# A minibinder against very short patch repair endonuclease

The target is very short patch repair endonuclease from Alphaproteobacteria.

Target sequence: MRSCRSELMSRVRSKDTKIEIAVRKLAHRLGYRFRTNVAKLPGKPDVVFPRFNTALFVHGCFWHGHSCEKGRLPKTNASFWAEKIETTKIRDRRNARELEDLGWRVFELWECQLKDEAQTIDFLKTILRR

Starting binder sequence: QSPREAQAEELFELLGMVFMFILNEAKDPKPAIAELRRLFRAVESDIRALMRKAKSPEELAELKKTLANAKGMFEDYVEKLSQ

Predicted starting complex, target first:
């Protein structure tokens, strides 16, 4: 029997997994080789392209504080959410800096951008130039 | 911050994330409200269990505040779905 915490966590993970899988499917269709779970890289990038020395993060717009409609804070408990999202943004910036210090190129792709497949394909082709 | 306070705060955060997912994906408000209520009641039950284990009046007050915030969040999302 799943606890309340376990059920909530599972639903959060399922949402994140869907957008990550969507990006991985596009990268595979375009013929790019990629890895996940690379050797404890800072921030555990969602997709890593070793040939291009590139780490890609796929961000949910709300939790990572995107400027789009999906990133808008709820009015109820607004200060609480603002603080939590700011903490996430600080962590995201730190992880990107640590990866860059290790020599990685770092890019972010937002949940809302995934709706436009052609634009997402163009983004991938742009960042994965040799 | 006590372990029980940290646990209650995590439940509140996870509840809020799932509420946002439900609000963004809801097609019919009635099943969505029922699901919000079910999840809130489960979180409320768990926070009340933490309140019974509180080791000081200050810890209890903080846990009560987290429960009130969860209830306010639930009420706000029900109102949003009812419009």
């Amino acid at each position: 029997m799943r606890s309340c915490r376990s059920e909530l966590m599972s639903r959060v993970r399922s949402k994140d997994t869907k957008i990550e899988i969507a990006v991985r499917k596009l990268a595979h269709r375009l013929g790019y080789r990629f890895r996940t779970n690379v050797a404890k890289l800072p921030g555990k990038p969602d997709v890593v392209f070793p040939r291009f020395n590139t780490a890609l993060f796929v961000h949910g717009c709300f939790w990572h504080g995107h400027s789009c409609e999906k990133g808008r804070l709820p009015k109820t408990n607004a200060s609480f959410w603002a603080e939590k999202i700011e903490t996430t943004k600080i962590r995201d910036r730190r992880n990107a800096r640590e990866l860059e210090d290790l020599g990685w190129r770092v890019f972010e792709l937002w949940e809302c951008q995934l709706k436009d497949e052609a634009q997402t394909i163009d983004f991938l082709k742009t960042i994965l130039r040799r | 911050q006590s372990p029980r306070e940290a646990q209650a705060e995590e439940l509140f955060e996870l509840l809020g994330m799932v509420f946002m997912f439900i609000l963004n994906e809801a097609k019919d408000p009635k099943p969505a409200i029922a699901e919000l209520r079910r999840l809130f009641r489960a979180v409320e039950s768990d926070i009340r269990a933490l309140m019974r284990k509180a080791k000081s009046p200050e810890e209890l007050a903080e846990l009560k505040k987290t429960l009130a915030n969860a209830k306010g969040m639930f009420e706000d999302y029900v109102e949003k779905l009812s419009q």

All structures and effects on binding described here are computed predictions, not measurements.

## The target's N-terminal helix and the rim of the interface

Round 1 tests p.Asp46Trp + p.Asp76Thr. Binder Asp46, on helix 2, grazes target Cys4, and Asp76, on helix 3, grazes target Thr76. Swap in this pair and predicted binding ends up weaker, so the starting design remains the running best. The tryptophan rests on target Met1 and the new threonine hydrogen-bonds to target Thr76, but binder Ala42 leaves Cys4. Either substitution could be responsible.

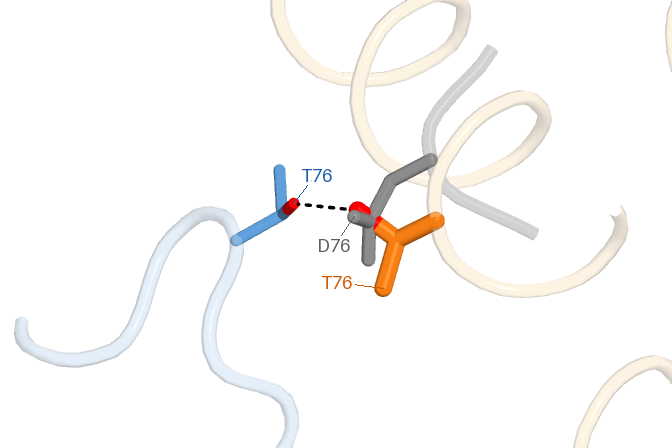
p.Asp76Thr beside target Thr76, with the old side chain gray, the new one orange and the target blue. Dashes in these pictures mark polar contacts in a single prediction; the text counts only contacts that most of the models share.

Round 2 makes p.Leu11Lys + p.Phe21Leu on helix 1, where Leu11 lies against target Arg5 and Phe21 against target Val12 and Lys15. Of the running best and this variant, neither is predicted to bind better, and the pair is dropped. Lys11 only brushes target Arg5 and Leu8, while Leu21 keeps Lys15 alone. The lost packing appears dispensable.

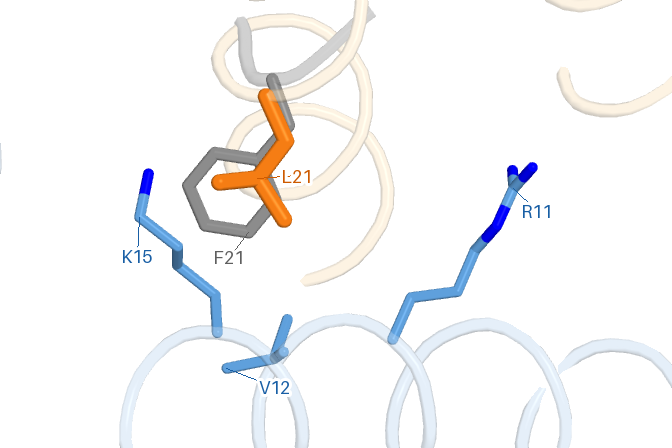
p.Phe21Leu with target Arg11, Val12 and Lys15.

Round 3 tries p.Phe12Lys + p.Leu14Met, also on helix 1. Phe12 sits against target Asn77 and Phe80, and Leu14 against target Leu8 and Met9. If both are introduced, binding is expected to weaken greatly, so neither is kept. The binder can no longer be placed reliably on the target. Putting a charge where an aromatic ring packed is a plausible cause, although Met14 may contribute.

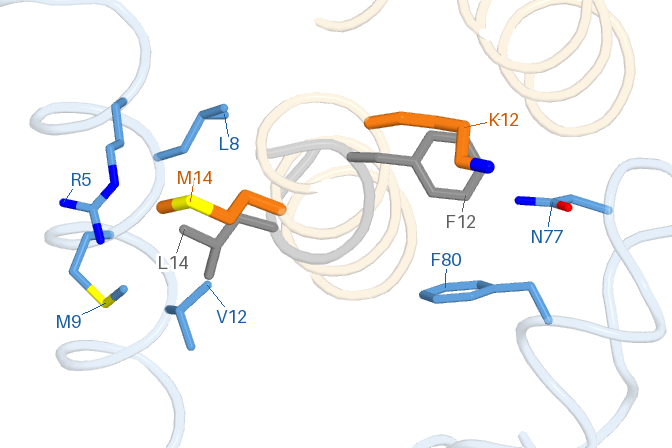
p.Phe12Lys + p.Leu14Met with target Leu8, Met9, Asn77 and Phe80.

Round 4 introduces p.Phe21Ile + p.Ile22Glu. Phe21 covers target Val12 and Lys15, while Ile22 just reaches target Arg11. Swap these in and the design ends up a stronger predicted binder, becoming the running best. Ile21 retains Lys15, and Glu22 forms a salt bridge with Arg11. An acid likely suits this basic stretch of the target, though the two substitutions are not tested separately.

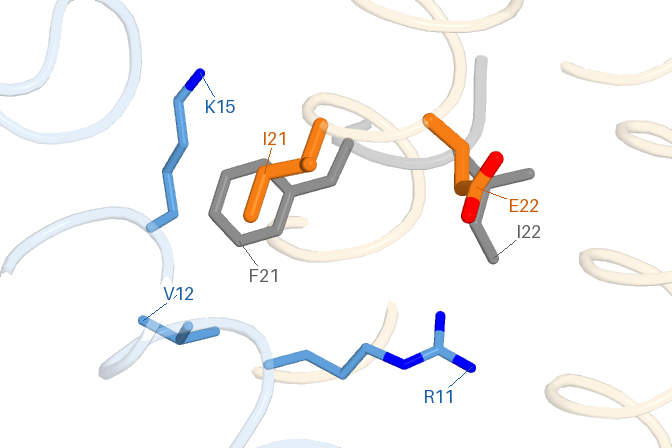
p.Phe21Ile + p.Ile22Glu with target Arg11, Val12 and Lys15.

Round 5 combines p.Glu9Ser + p.Asp46Lys. Glu9, on helix 1, leans on target Phe80 and pairs with target Lys84; Asp46 skims target Ser3 and Cys4. Between variant and running best, the prediction favors neither, and the running best stays. Ser9 hardly reaches Phe80, Lys46 finds no stable partner, and binder Ala42 loses Cys4. Neither acid seems essential.

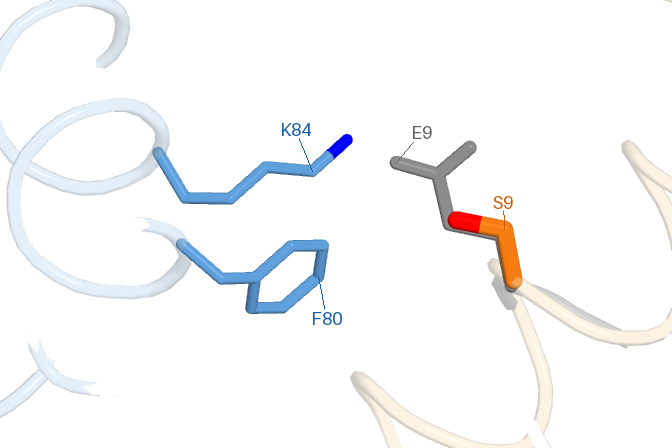
p.Glu9Ser with target Phe80 and Lys84.

Round 6 tests p.Ala42Met alone, at a helix 2 position resting on target Cys4. If it is introduced, predicted binding stays about the same, and alanine is retained. Methionine meets the same cysteine, so its extra length apparently adds little.

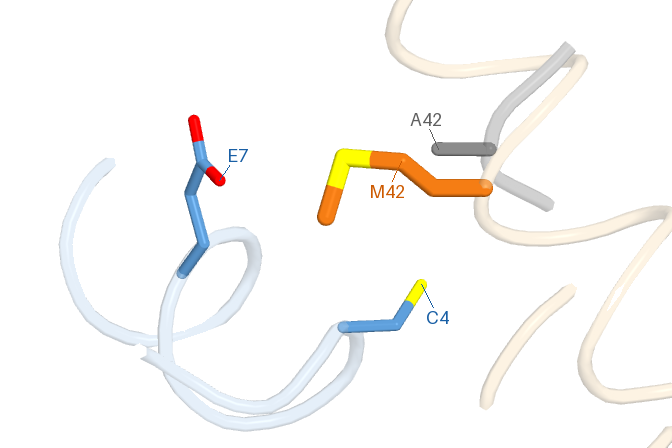
p.Ala42Met with target Cys4 and Glu7.

## The aromatic patch and the loop around target Thr76

Round 7 pairs p.Met17Tyr + p.Arg38Lys. Met17, on helix 1, contacts target Val12 and Trp63; Arg38, on helix 2, forms a salt bridge with target Glu7 but lies near the like-charged target Arg11. Swap in both and modelled binding ends up much like that of the running best, which stays. Tyr17 adds packing with target Phe62 and a hydrogen bond to target Asp16. Lys38 has no lasting contact, while binder Glu35 and Leu39 settle against Arg11. Gains and losses may cancel.

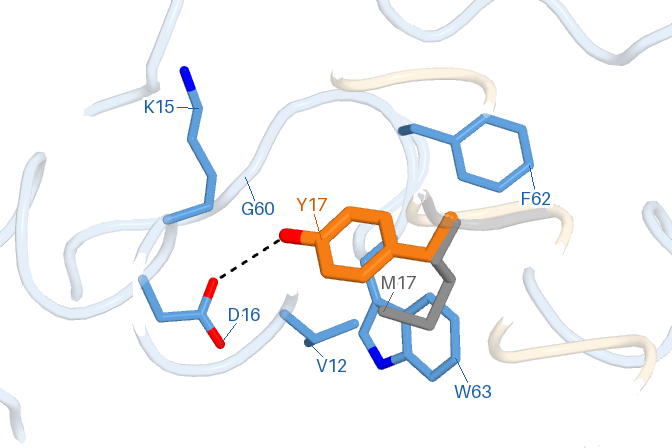
p.Met17Tyr with target Val12, Asp16, Phe62 and Trp63.

Round 8 makes p.Asp76Glu, where the aspartate now rests against target Lys75 and Thr76. Of the two designs, the better predicted binder is the variant by a wide margin, and it becomes the running best. Glu76 lies along target Pro74 and Lys75 and hydrogen-bonds to the backbone of Lys75 and Thr76, as well as to the Thr76 side chain. Elsewhere, the backbone of binder Gly72 bonds to target Thr76, binder Glu13 reaches target Trp63, and binder Met17 reaches target Phe62. One extra methylene probably brings the carboxylate within reach of the loop's hydrogen-bond donors, helping seat the whole binder.

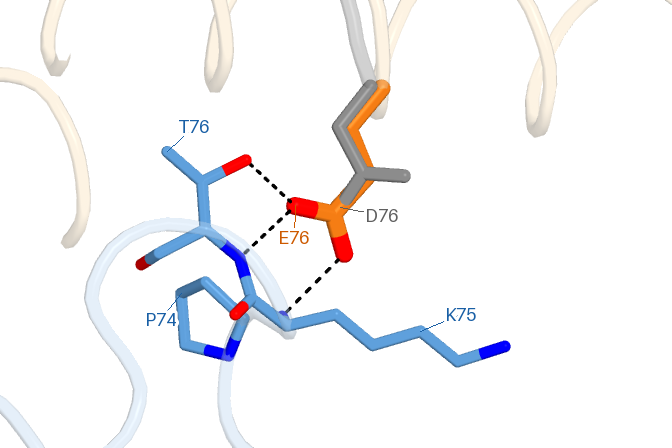
p.Asp76Glu with target Pro74, Lys75 and Thr76.

Round 9 tries p.Gly72Thr + p.Glu76Phe, replacing two helix 3 residues that hydrogen-bond to this loop. If they are introduced, computed binding falls sharply, and the pair is rejected. Both new side chains touch target Thr76, but those hydrogen bonds vanish and binder Met73 leaves target Pro74. A new bond from binder Asn69 to target Asn77 seems insufficient to compensate.

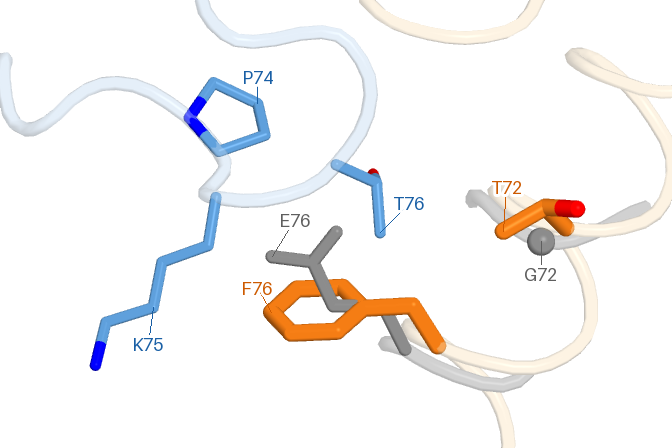
p.Gly72Thr + p.Glu76Phe with target Pro74, Lys75 and Thr76.

Round 10 tests p.Asn69Gln + p.Glu76Phe. Asn69, on helix 3, contacts target Asn77, and Glu76 holds the loop. Swap these in and predicted binding ends up far weaker, so the running best stands. Gln69 and Phe76 make only glancing contacts, and binder Gly72 loses its backbone bond. The substitution shared with round 9 is the likelier cause, since a phenyl ring cannot replace a carboxylate's hydrogen bonds.

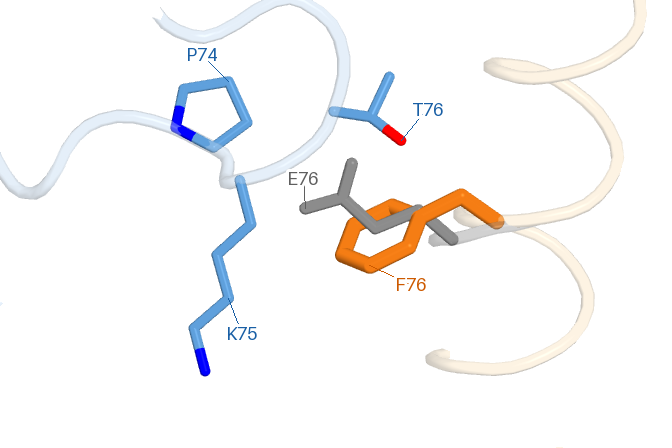
p.Glu76Phe with target Pro74, Lys75 and Thr76.

## Target Cys4, the aromatic patch and the loop

Round 11 places p.Ala42Ile + p.Asp46Ile on helix 2. In the running best, Ala42 only skims target Cys4, while Asp46 rests on it. Of the two designs, the better predicted binder is the running best, which stays. Both isoleucines meet Cys4, but despite some gains elsewhere, binder Met17, Gly72 and Met73 lose their respective contacts with target Phe62, Thr76 and Pro74. Branched bulk here may shift the binder away from its best fit on the loop.

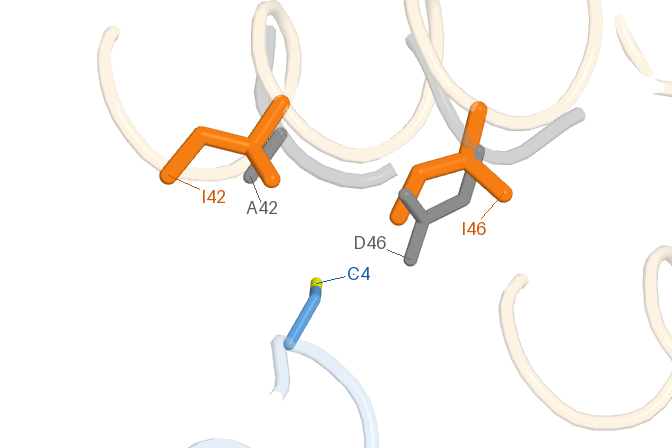
p.Ala42Ile + p.Asp46Ile with target Cys4.

Round 12 makes p.Glu13Met + p.Met20Gln on helix 1. Glu13 lies among target Trp63, Phe80 and Trp81 and forms a salt bridge with target Lys84; Met20 touches target Phe62. If both are introduced, binding is predicted to improve, and the variant becomes the running best. Met13 keeps the aromatic neighbors but gives up Lys84, and Gln20 still meets Phe62. A nonpolar chain may suit these rings better than a partly buried charge, but the gain belongs to the pair.

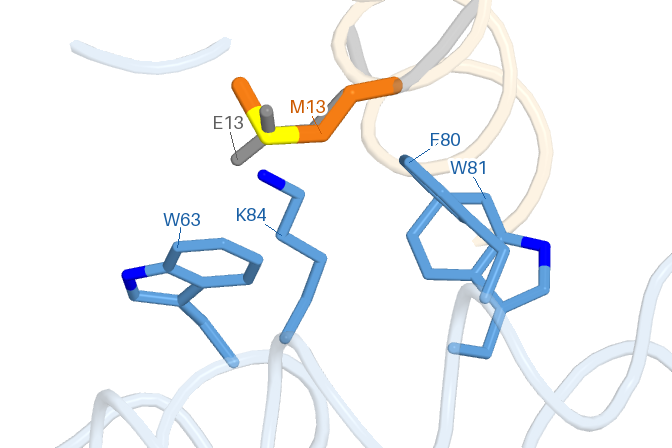
p.Glu13Met with target Trp63, Phe80, Trp81 and Lys84.

Round 13 tests p.Glu76Leu alone, replacing the carboxylate bonded to target Lys75 and Thr76. Swap it in and the design ends up a far weaker predicted binder, so glutamate stays. Leu76 merely brushes the loop, and binder Gly72 and Met73 lose their hold on it too. Leucine is similar in size but nonpolar, which points to hydrogen bonding as the missing ingredient.

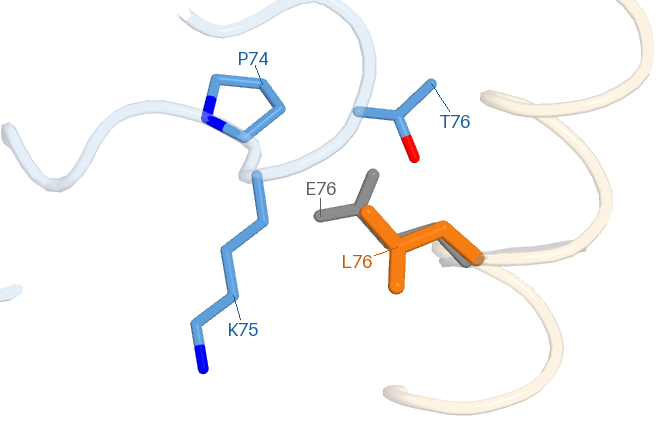
p.Glu76Leu with target Pro74, Lys75 and Thr76.

Round 14 combines p.Ile21Met + p.Ala42Met, at positions touching target Lys15 and Cys4 respectively. Of variant and running best, neither is computed to bind better, and the pair is set aside. Met21 adds target Val12 and Met42 adds target Glu7. Extra packing along this target helix seems to earn little.

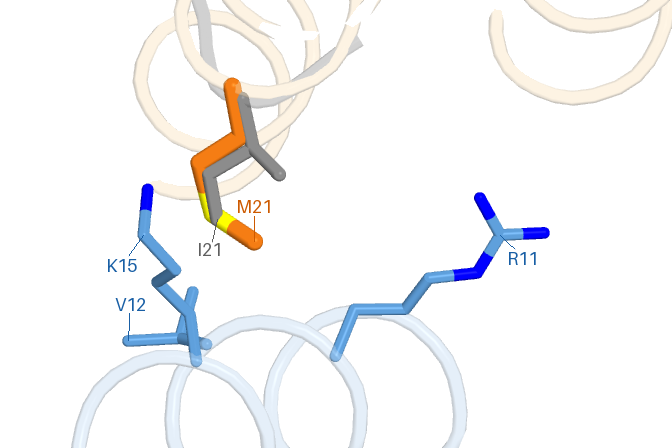
p.Ile21Met with target Arg11, Val12 and Lys15.

## Target Phe80 and the neighboring loop

Round 15 introduces p.Asn69Trp + p.Glu76Ile. Asn69 lies against target Asn77, and Glu76 against target Pro74 and Lys75, hydrogen-bonded to the loop. If these go in, binding is expected to weaken greatly, and neither is kept. Trp69 spans target Asn77 and Phe80, but Ile76 scarcely reaches target Thr76, and binder Gly72 and Met73 lose loop contacts. The added aromatic surface apparently cannot replace the polar network.

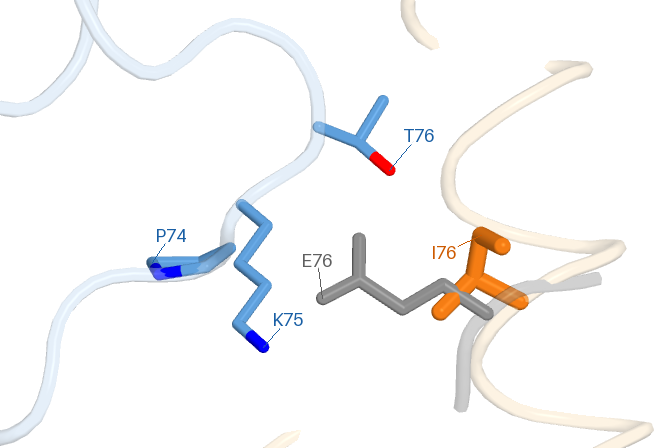
p.Glu76Ile with target Pro74, Lys75 and Thr76.

Round 16 tries p.Phe12Tyr + p.Ala42Met. Phe12 nestles against target Asn77, Phe80 and Trp81, and Ala42 against target Cys4. Swap in both and predicted binding ends up level with the running best, which is retained. Tyr12 keeps the ring's packing and hydrogen-bonds to Asn77 and Trp81, while Met42 again adds target Glu7. The new bonds may only repay the cost of taking the hydroxyl out of water.

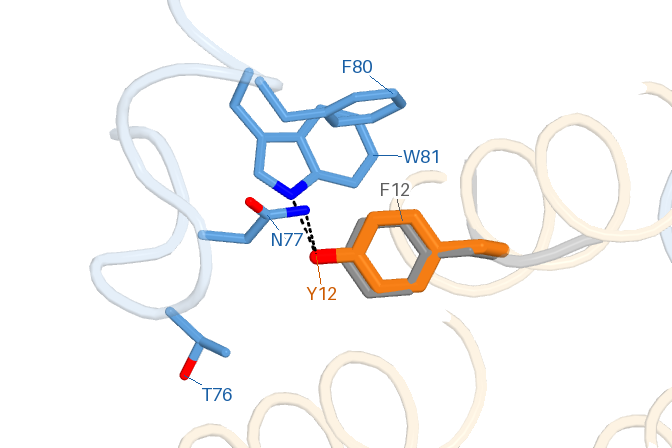
p.Phe12Tyr with target Asn77, Phe80 and Trp81.

Round 17 makes p.Glu9Val, where the glutamate now contacts only target Phe80. Of the two designs, neither is the better predicted binder, so Glu9 stays. Valine also rests on Phe80, suggesting that this contact needs no charge.

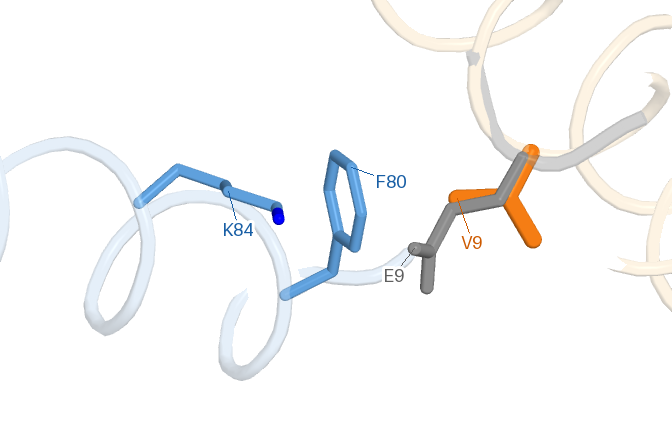
p.Glu9Val with target Phe80 and Lys84.

Round 18 tests p.Glu76Lys, reversing the charge of the residue bonded to target Lys75 and Thr76. If it is introduced, modelled binding drops steeply, and it is discarded. Lys76 only grazes target Thr76, while binder Phe12, Met17 and Gly72 lose their respective contacts with target Trp81, Phe62 and Thr76. The likely reason is that an ammonium group cannot accept the loop's hydrogen bonds.

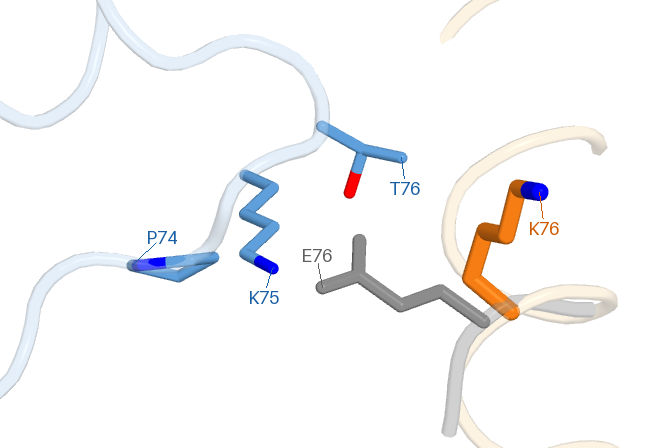
p.Glu76Lys with target Pro74, Lys75 and Thr76.

Round 19 tries p.Glu9Trp, again replacing the glutamate beside target Phe80. Swap it in and computed binding ends up about the same, so it is not adopted. The indole touches Phe80 and gains no other partner, consistent with a tolerant position at the rim.

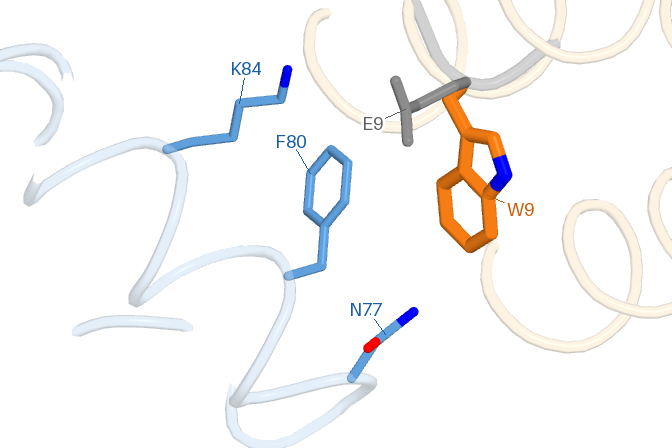
p.Glu9Trp with target Asn77, Phe80 and Lys84.

## The whole interface

The overall best is the round 12 design, which is predicted to bind far better than the start. It carries p.Glu13Met + p.Met20Gln + p.Phe21Ile + p.Ile22Glu + p.Asp76Glu.

Final binder sequence: QSPREAQAEELFMLLGMVFQIELNEAKDPKPAIAELRRLFRAVESDIRALMRKAKSPEELAELKKTLANAKGMFEEYVEKLSQ

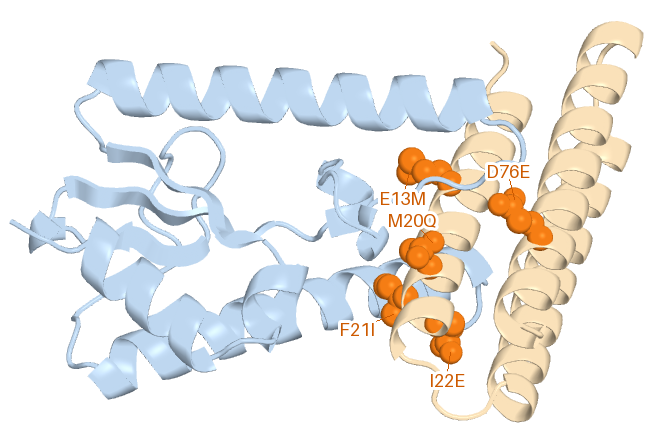
The final complex, with the target pale blue, the binder pale orange and side chains that differ from the start as orange spheres.

Above all, the predictions favor glutamate at binder position 76, hydrogen-bonded to target Lys75 and Thr76 and flanked by binder Gly72 and Met73. Aspartate appears too short, and every variant with a hydrophobic residue or lysine there fares far worse.

On helix 1, they favor an aromatic ring at position 12 and nonpolar packing from Met13 and Met17 against the target's aromatic patch, with Gln20 alongside. Leu14 packs against the target's N-terminal helix, and Glu22 pairs with target Arg11. These preferences are less certain because they rest on paired substitutions.

Binder positions 9 and 21 accept varied side chains, and position 42 accepts methionine without predicted gain. The combinations to avoid are Lys12 with Met14, isoleucines at both 42 and 46, and tryptophan at 46 with threonine at 76. Preserving the hydrogen bonds to the loop is expected to matter more than adding contacts at the rim.